Student: One phenylalanine stands out on this target, synaptonemal complex protein 3, which helps hold paired chromosomes together in meiosis. It sits on a long helix, and both helices of a small binder close around it. Here are the two chains.
Target: MFNIGDMRKVLQAKRKRFITNTNASLEVINQKLIGSRKKHQEKRLKHYHKYSQQFTTLFQEWDADVQKAKAQEERLAILFQEQRKIFQQARLAQIQKLKKMKTLYDEFLKSMEDLEKSHEYFLTNEESEFKQELASMHKKIMLDAQQQELAVVKKSLESLLF
Starting binder: SEQLEEAMRLVRKIMKILEKMMEVLEEMKEDVDDMDDSDDSEAVKETIEEAMKQVRKLLKLFREYLDYLEDVYDDENN

The two are predicted to dock like this:
């Protein structure tokens, strides 16, 4: 919407148009001065001086406005750069936490494998109600952890990692 | 038995890993809460909260399993 560079361009365009119009007016006055030397020469020189001072003052004000807009543009660019650094630091901290989560997940999966092997070996021994109940509980936990609930956790974490 | 003791040790290890995951997720949630309330920030927060919910479910499941294994161990040794 608004753009400091666009505001500077508008001010420069208005300054250029004003200078062109003023120069055209001064040209006409100067030709009349040349054509009428004797009668009103002092009044014409005073008039020309007055216009010149007014034009110089307006030109200085326009130039000051352009420099102020340029300074504001530079200040805004610095603020954006500082904000970008803050966001970049926060992003790096999150990436490190995601890497730690992946390490923990890999350790979890390995421990789940070790548990499954431990219980598989345990299941091959004697027939008992305790052992059968333990095997059923173990299978339920391993199935739930691996296929449904752990897969959701893994999928969620992987979407954060890229 | 030795296999039962090993299973109990592995379940305790798994629960500790899940607790560490929960700690990291809580830190990530705090980091997001310190950010602006943008649509992207809200989506990340929802993903973190869903992951925390799943880790809590797993912790509860493994706690129940450990309690069962401890009961079996007490009965086996009595």
């Amino acid at each position: 919407m608004f753009n400091i560079g666009d505001m500077r361009k508008v001010l420069q365009a208005k300054r250029k148009r004003f200078i062109t119009n003023t120069n055209a007016s001064l040209e006409v006055i100067n030709q009349k001065l040349i054509g009428s030397r004797k009668k009103h020469q002092e009044k014409r020189l005073k008039h020309y001086h007055k216009y010149s001072q007014q034009f110089t003052t307006l030109f200085q004000e326009w130039d000051a406005d352009v420099q102020k807009a340029k300074a504001q543009e530079e200040r805004l660019a610095i603020l954006f750069q500082e904000q970008r650094k803050i966001f970049q630091q926060a992003r790096l901290a999150q990436i490190q936490k995601l890497k730690k989560m992946k390490t923990l997940y890999d350790e979890f999966l390995k421990s789940m494998e070790d548990l499954e092997k431990s219980h598989e070996y345990f299941l091959t021994n004697e027939e008992s109600e305790f052992k059968q109940e333990l095997a059923s509980m173990h299978k339920k936990i391993m199935l739930d952890a691996q296929q449904q609930e752990l897969a959701v956790v893994k999928k969620s974490l992987e979407s954060l990692l890229f | 038995s030795e296999q039962l003791e090993e299973a109990m040790r592995l379940v305790r290890k798994i629960m500790k890993i899940l607790e560490k995951m929960m700690e990291v997720l809580e830190e990530m949630k705090e980091d997001v809460d310190d950010m602006d309330d943008s649509d992207d920030s809200e989506a990340v927060k929802e993903t973190i909260e869903e992951a925390m919910k799943q880790v809590r479910k797993l912790l509860k499941l493994f706690r129940e399993y450990l309690d069962y294994l401890e009961d079996v161990y007490d009965d086996e040794n009595n």
What does that phenylalanine touch?

Tutor: It is the target's F108, and in the starting model the binder's I14, I17 and L18 (helix 1) and F62 (helix 2) all pack against it. Further along, the binder's D31 forms a salt bridge with the target's K97, and its Y65 hydrogen-bonds to the target's H119. The structures and the binding outcomes discussed here are all computed, not measured: each verdict is a prediction drawn from a modelled complex. Each mutant is judged against the running best, which for now is the starting binder.

Student: Take the double mutant Q3L with Y65A, one mutation on each helix. How does it fare?

Tutor: It is strongly disfavored by the calculation, so the running best stays. Before, Q3 lies against the target's Y121 and F122, while Y65 packs on H119, L134 and M137 and hydrogen-bonds to H119. Afterwards the model can't place the binder reliably. Alanine probably leaves too little side chain to replace tyrosine, but the pair doesn't show which mutation matters more.

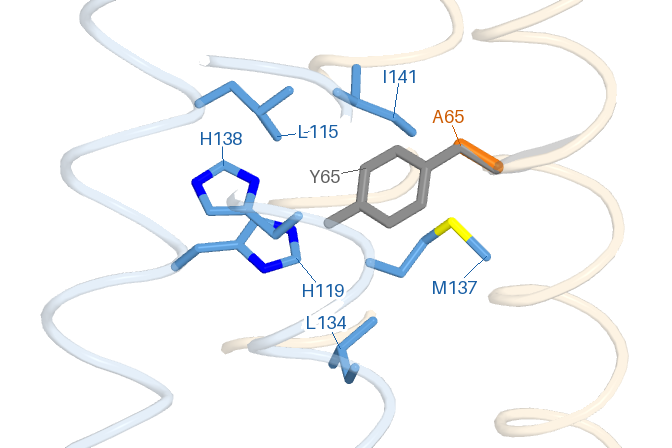
Y65A, the variant laid onto the earlier design's pose, near the target's H119, L134 and M137, with the old side chain gray, the new one orange and the target's residues blue. The close-ups each come from a single predicted structure, whose polar contacts are dashed; the text goes by what most predictions agree on, which may be fewer bonds.

Student: What about Y65F alone, which keeps the ring and drops the hydroxyl?

Tutor: By the model, this mutant is less likely to bind, and it isn't carried forward. The whole pose shifts, and F65 merely grazes the target's L115 and H119. The hydrogen bond to H119 is gone, as is the packing on L134 and M137. With only one mutation made, the missing hydroxyl is the likely cause.

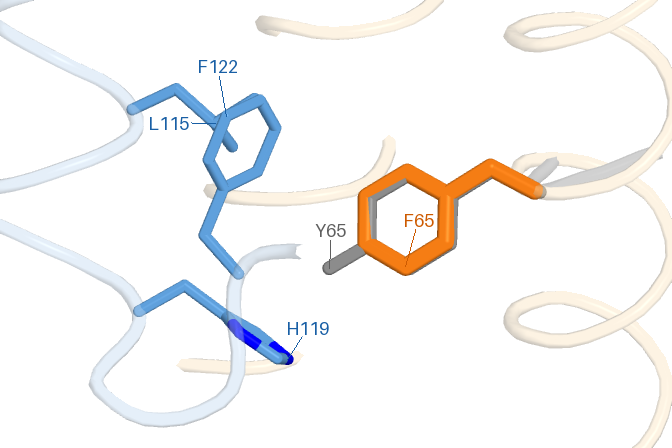
Y65F, with the old binder laid onto the new pose, near the target's L115, H119 and F122.

Student: And Y65N, paired with L18F on helix 1?

Tutor: Much less likely to bind, by the model; the running best is unchanged. L18 had packed on the target's F108 and Y65 on its H119, L134 and M137, but no dependable placement survives. Asparagine is polar but small and has no ring, which may be too little here. L18F could be equally to blame.

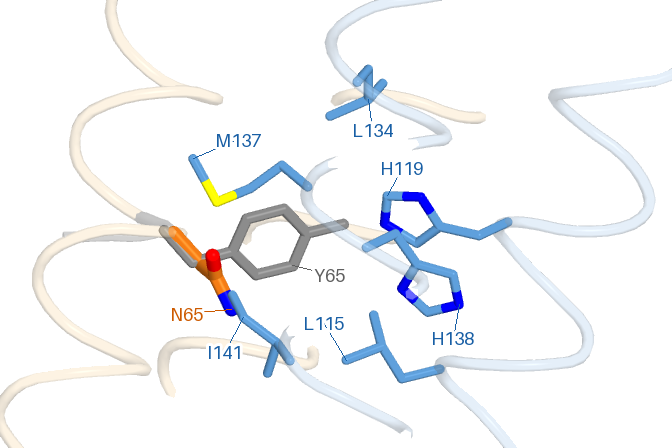
Y65N, the variant laid onto the earlier design's pose, near the target's H119, L134 and M137.

Student: Next, two mutations on helix 1: L10I and I14A.

Tutor: The calculation strongly disfavors the pair, and neither is kept. In the running best, L10 packs on the target's D114 and L115, and I14 on F108, S111, M112 and L115. The mutant has no credible pose. I14A removes much of a greasy side chain, a plausible source of trouble, though L10I isn't cleared.

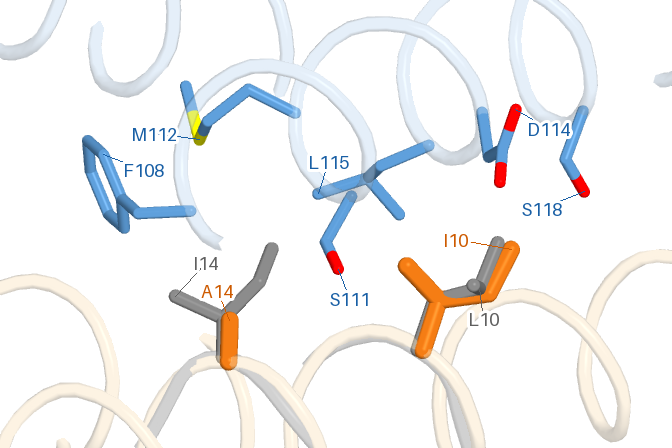
L10I and I14A, the variant laid onto the earlier design's pose, near the target's F108, D114 and L115.

Student: I17 is one of the residues around F108. What does I17E do?

Tutor: It is strongly disfavored by the calculation, and I17 stays. The isoleucine packs on the target's L104, E107 and F108; with glutamate there, the predicted complex has no trustworthy arrangement. The new negative charge would sit among greasy neighbors and near the target's own acidic E107, which probably hurts.

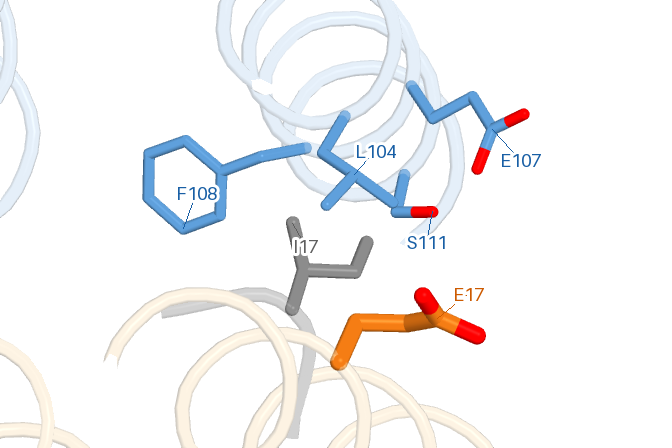
I17E, near the target's L104, E107 and F108.

Student: M21L, one turn further along, swaps one greasy residue for another. Does it matter?

Tutor: It does: this mutant is far less likely to bind, by the model, and M21 is retained. Methionine packs on the target's M101, L104 and Y105, whereas the leucine version gives no pose worth trusting. Leucine is just as greasy but shorter in reach, which may count. The contacts don't explain so large a drop.

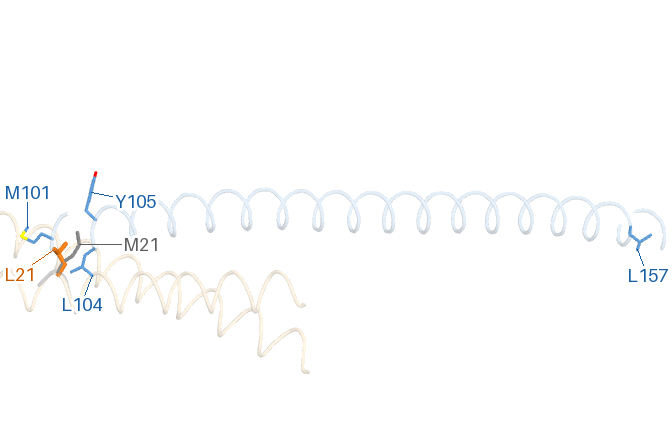
M21L, near the target's M101, L104 and Y105.

Student: Back to position 17. How about I17H?

Tutor: Again the calculation strongly disfavors it, and the running best stands. The contacts with the target's L104, E107 and F108 can no longer be modelled with confidence. Histidine could in principle suit an acidic neighbor such as E107, but it is more polar than isoleucine, likely a poor trade beside L104 and F108.

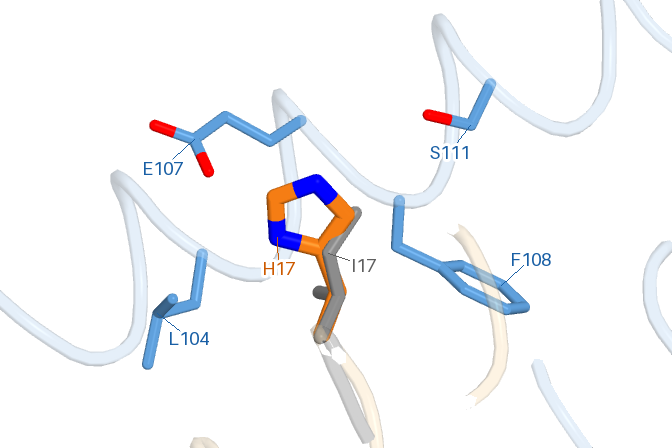
I17H, the variant laid onto the earlier design's pose, near the target's L104, E107 and F108.

Student: Then I17Y, which puts an aromatic ring there?

Tutor: That mutant, too, is much less likely to bind, by the model, so I17 remains. The isoleucine's place against the target's L104, E107 and F108 is lost along with any reliable pose. Tyrosine is considerably bigger than isoleucine, and the space may not admit it.

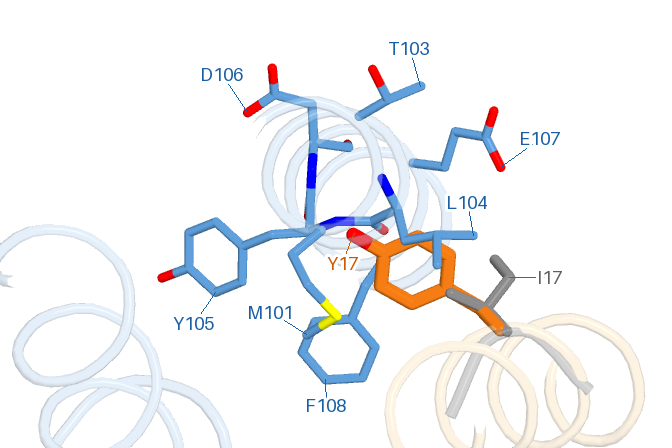
I17Y, the variant laid onto the earlier design's pose, near the target's L104, E107 and F108.

Student: On helix 2, what happens with F62V?

Tutor: The calculation disfavors it, and F62 is kept. The phenylalanine packs on the target's F108, M112 and I141; the valine finds no lasting contact, and the pose shifts. On helix 1, Q3 also loses the target's Y121 and I14 loses L115. Valine is greasy but much smaller, so it probably can't fill the same space.

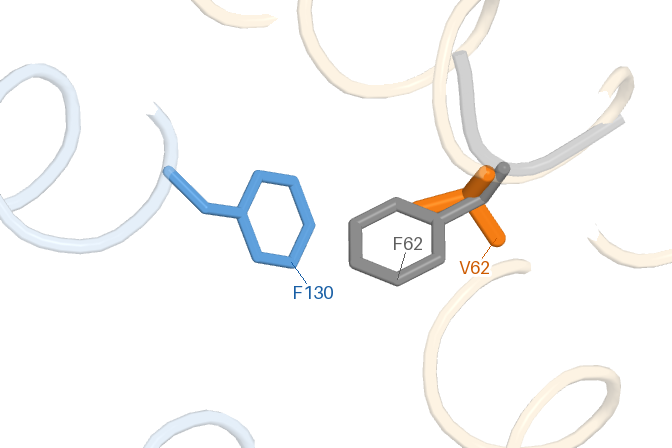
F62V, with the old binder laid onto the new pose, near the target's F130.

Student: Now I17L, a close relative of isoleucine, together with E27V.

Tutor: Strongly disfavored by the calculation, with nothing carried forward. I17 had packed on the target's L104, E107 and F108, and E27 on its K97; the model finds no firm placement for the double mutant. E27V gives up a negative charge next to a lysine, which may hurt, but I17L can't be judged separately.

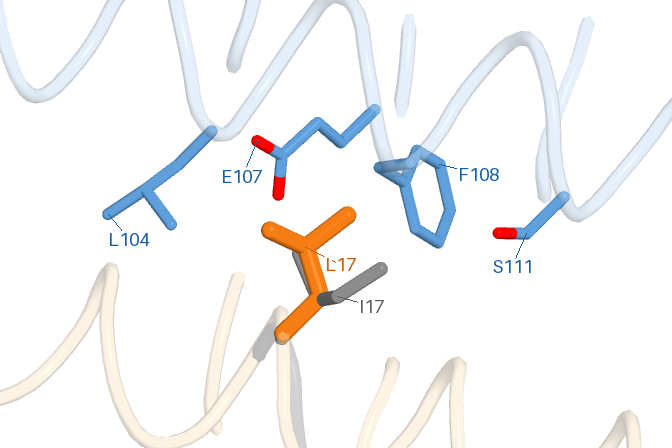
I17L, the variant laid onto the earlier design's pose, near the target's L104, E107 and F108.

Student: Near the start of helix 1, A7M?

Tutor: This one is favored by the calculation and becomes the new running best. A7 only brushes the target's L115 and S118, while M7 packs on L115, S118, H119, F122 and L134. Elsewhere, M21 gains L150, A51 gains V153 and K57 gains Q148, though Y65 loses its hydrogen bond to H119. The longer, greasy side chain likely fills space that alanine left open.

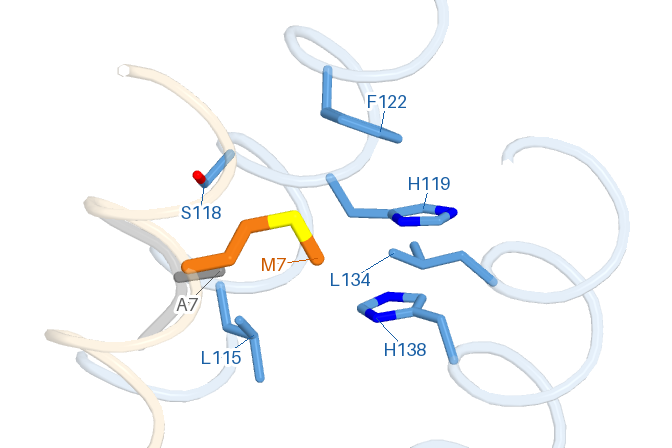
A7M, near the target's L115, H119, F122 and L134.

Student: With M7 in place, what about L18T and L69P, one on each helix?

Tutor: The pair is far less likely to bind, by the model, and the running best holds. L18 packs on the target's F108 and L69 on its L134, yet the mutant has no convincing pose. Proline tends to break helices, and L69 is in one, so that is a reasonable suspect. L18T may contribute as well.

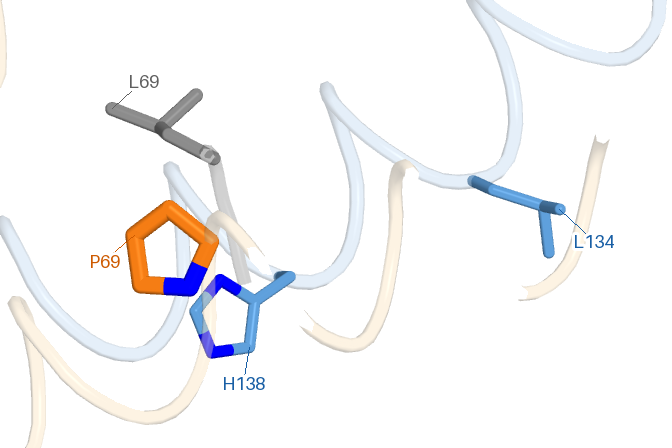
L69P, near the target's L134 and H138.

Student: And E27R with D31E, at the K97 end?

Tutor: Both are dropped, since the calculation strongly disfavors the combination. E27 packs on the target's K97, and D31 has a salt bridge with K97 plus a hydrogen bond to Q94. None of this is modelled reliably afterwards. E27R sets a positive charge near a positive lysine, probably unhelpful, but D31E changed at the same time.

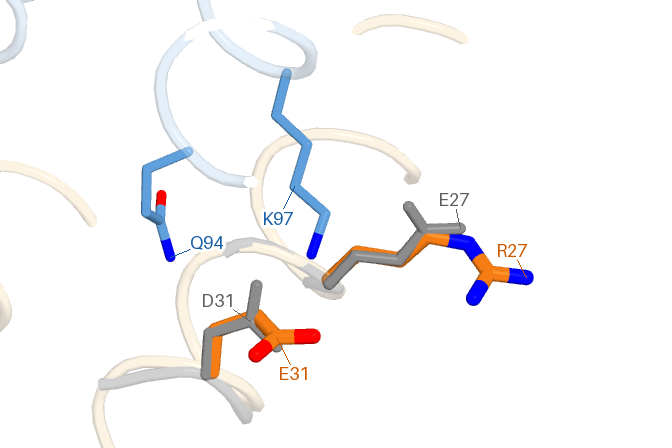
E27R and D31E, the variant laid onto the earlier design's pose, near the target's Q94 and K97.

Student: Does a bigger residue help at position 7? Say M7W, along with Y65F.

Tutor: By the model, this double mutant is much less likely to bind, so M7 and Y65 stay. W7 hydrogen-bonds to the target's S118 and packs on H119, but L115, F122 and L134 are lost. F65 just skims L115, where Y65 had packed on M137, H138 and I141 and hydrogen-bonded to H138. Bulky tryptophan may fit poorly, though Y65F was already disfavored alone in the starting binder.

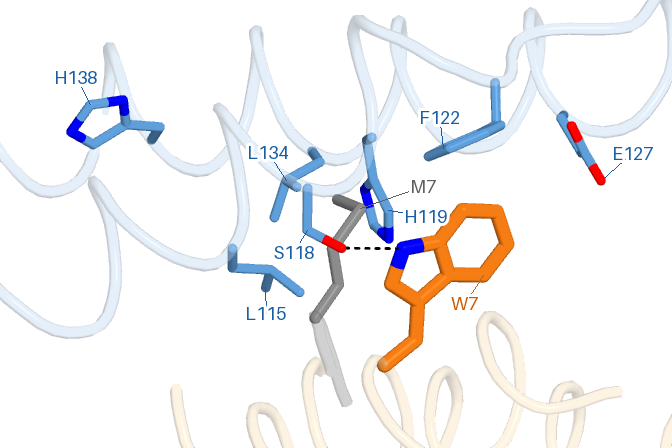
M7W, near the target's L115, S118, H119 and F122.

Student: Two mutations on helix 2 now: V44K and Q54A.

Tutor: The combination is favored by the calculation and is the new running best. K44 still packs on the target's L160, as V44 did. Q54 hardly met Q148 and E149, whereas A54 packs on E149 and V152. Q3 gains E126, I48 gains L160 and K57 gains E149; M21 loses L150, and both T47 and I48 lose L157. Smaller alanine may allow a closer approach, but the credit is shared.

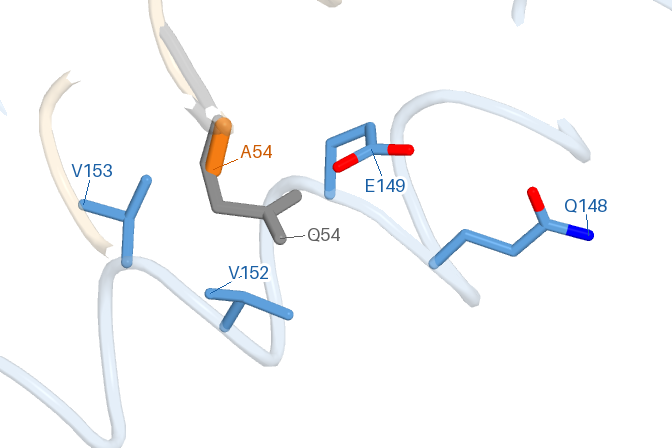
Q54A, near the target's Q148, E149 and V152.

Student: How does I14V with Y68F do?

Tutor: The calculation neither favors nor disfavors it; it comes out about level, and the running best is kept. V14 holds the target's F108 and S111 but loses M112 and L115. F68 still packs on E133, L134 and M137, without the tyrosine's hydrogen bonds to E133 and to the backbone of L134. M7 also loses L115, and L58 loses F108. The contacts alone would suggest a loss, so they don't account for the tie.

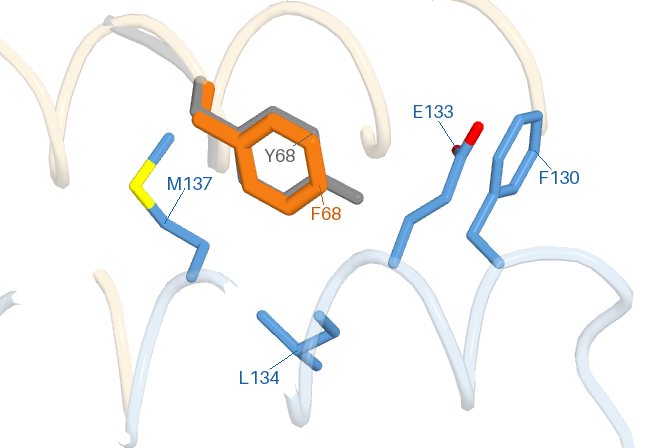
Y68F, near the target's E133, L134 and M137.

Student: A54Y and L58M, then?

Tutor: That mutant is less likely to bind, by the model, and A54 and L58 remain. Y54 packs on the target's A151 in place of E149 and V152. M58 keeps F108, A145 and E149 and adds Q148. Elsewhere, Q3 loses E126, K57 trades E149 for Q148, and E76 loses its hydrogen bond to S128. Tyrosine's bulk is a likely problem at 54, though L58M isn't excluded.

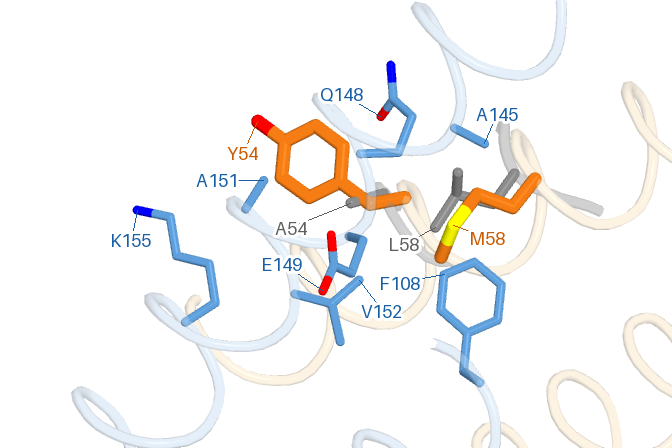
A54Y and L58M, near the target's F108, E149, A151 and V152.

Student: And A51L?

Tutor: Roughly as likely to bind as before, by the model, so it isn't adopted. A51 barely reaches the target's V153 and S156, and L51 packs on both. E64 gains M137 and a salt bridge with K140, but M7 loses L115 and A54 loses E149. Perhaps the gains and losses offset each other.

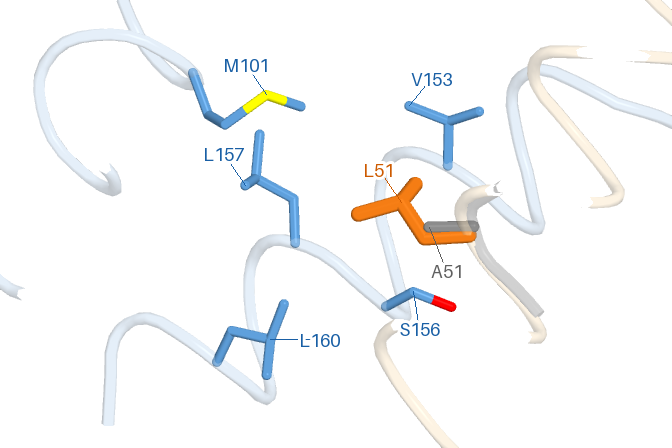
A51L, near the target's V153, S156 and L160.

Student: So which design is the overall best?

Tutor: The one carrying A7M, V44K and Q54A, which the calculation strongly favors over the starting binder, with a confidently modelled interface.
Final binder: SEQLEEMMRLVRKIMKILEKMMEVLEEMKEDVDDMDDSDDSEAKKETIEEAMKAVRKLLKLFREYLDYLEDVYDDENN

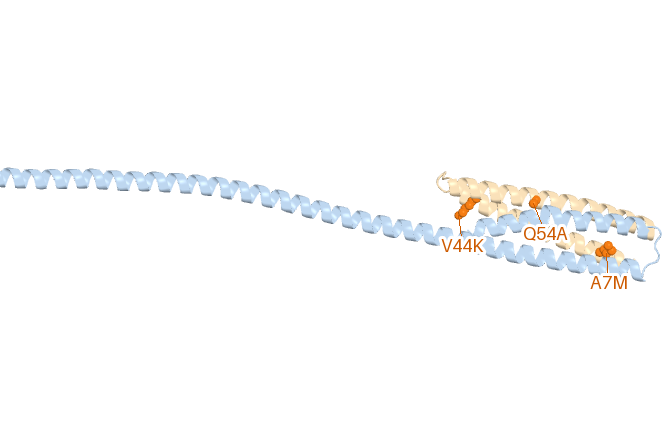
The whole final complex, target pale blue and binder pale orange, with the side chains that differ from the start as orange spheres.

Student: What does this target want from a binder?

Tutor: The predictions favor a greasy strip on helix 1 facing the target's M101, L104, F108 and L115. Isoleucine suits position 17: glutamate, histidine and tyrosine are each strongly disfavored there alone, and so is leucine alongside E27V. Methionine suits 21, and a long, greasy methionine suits 7, where alanine does less and tryptophan did badly in a pair.

On helix 2, position 62 seems to need phenylalanine's size. Position 65 favors tyrosine, ring and hydroxyl together, beside H119 and H138. Position 54 seems to prefer something small, though both tests there were pairs. Positions 14 and 68 look more forgiving, since I14V and Y68F together cost nothing clear, while I14A sat in a pair that was strongly disfavored.

Near K97, keeping the acids E27 and D31 is the safer choice, though they were never tested singly. The predictions advise against charge or extra bulk at position 17, shrinking F62, and removing Y65's hydroxyl. Be wary of proline within helix 2, and treat L10, L18 and L69 as worth keeping but unproven, because each was changed only alongside another residue.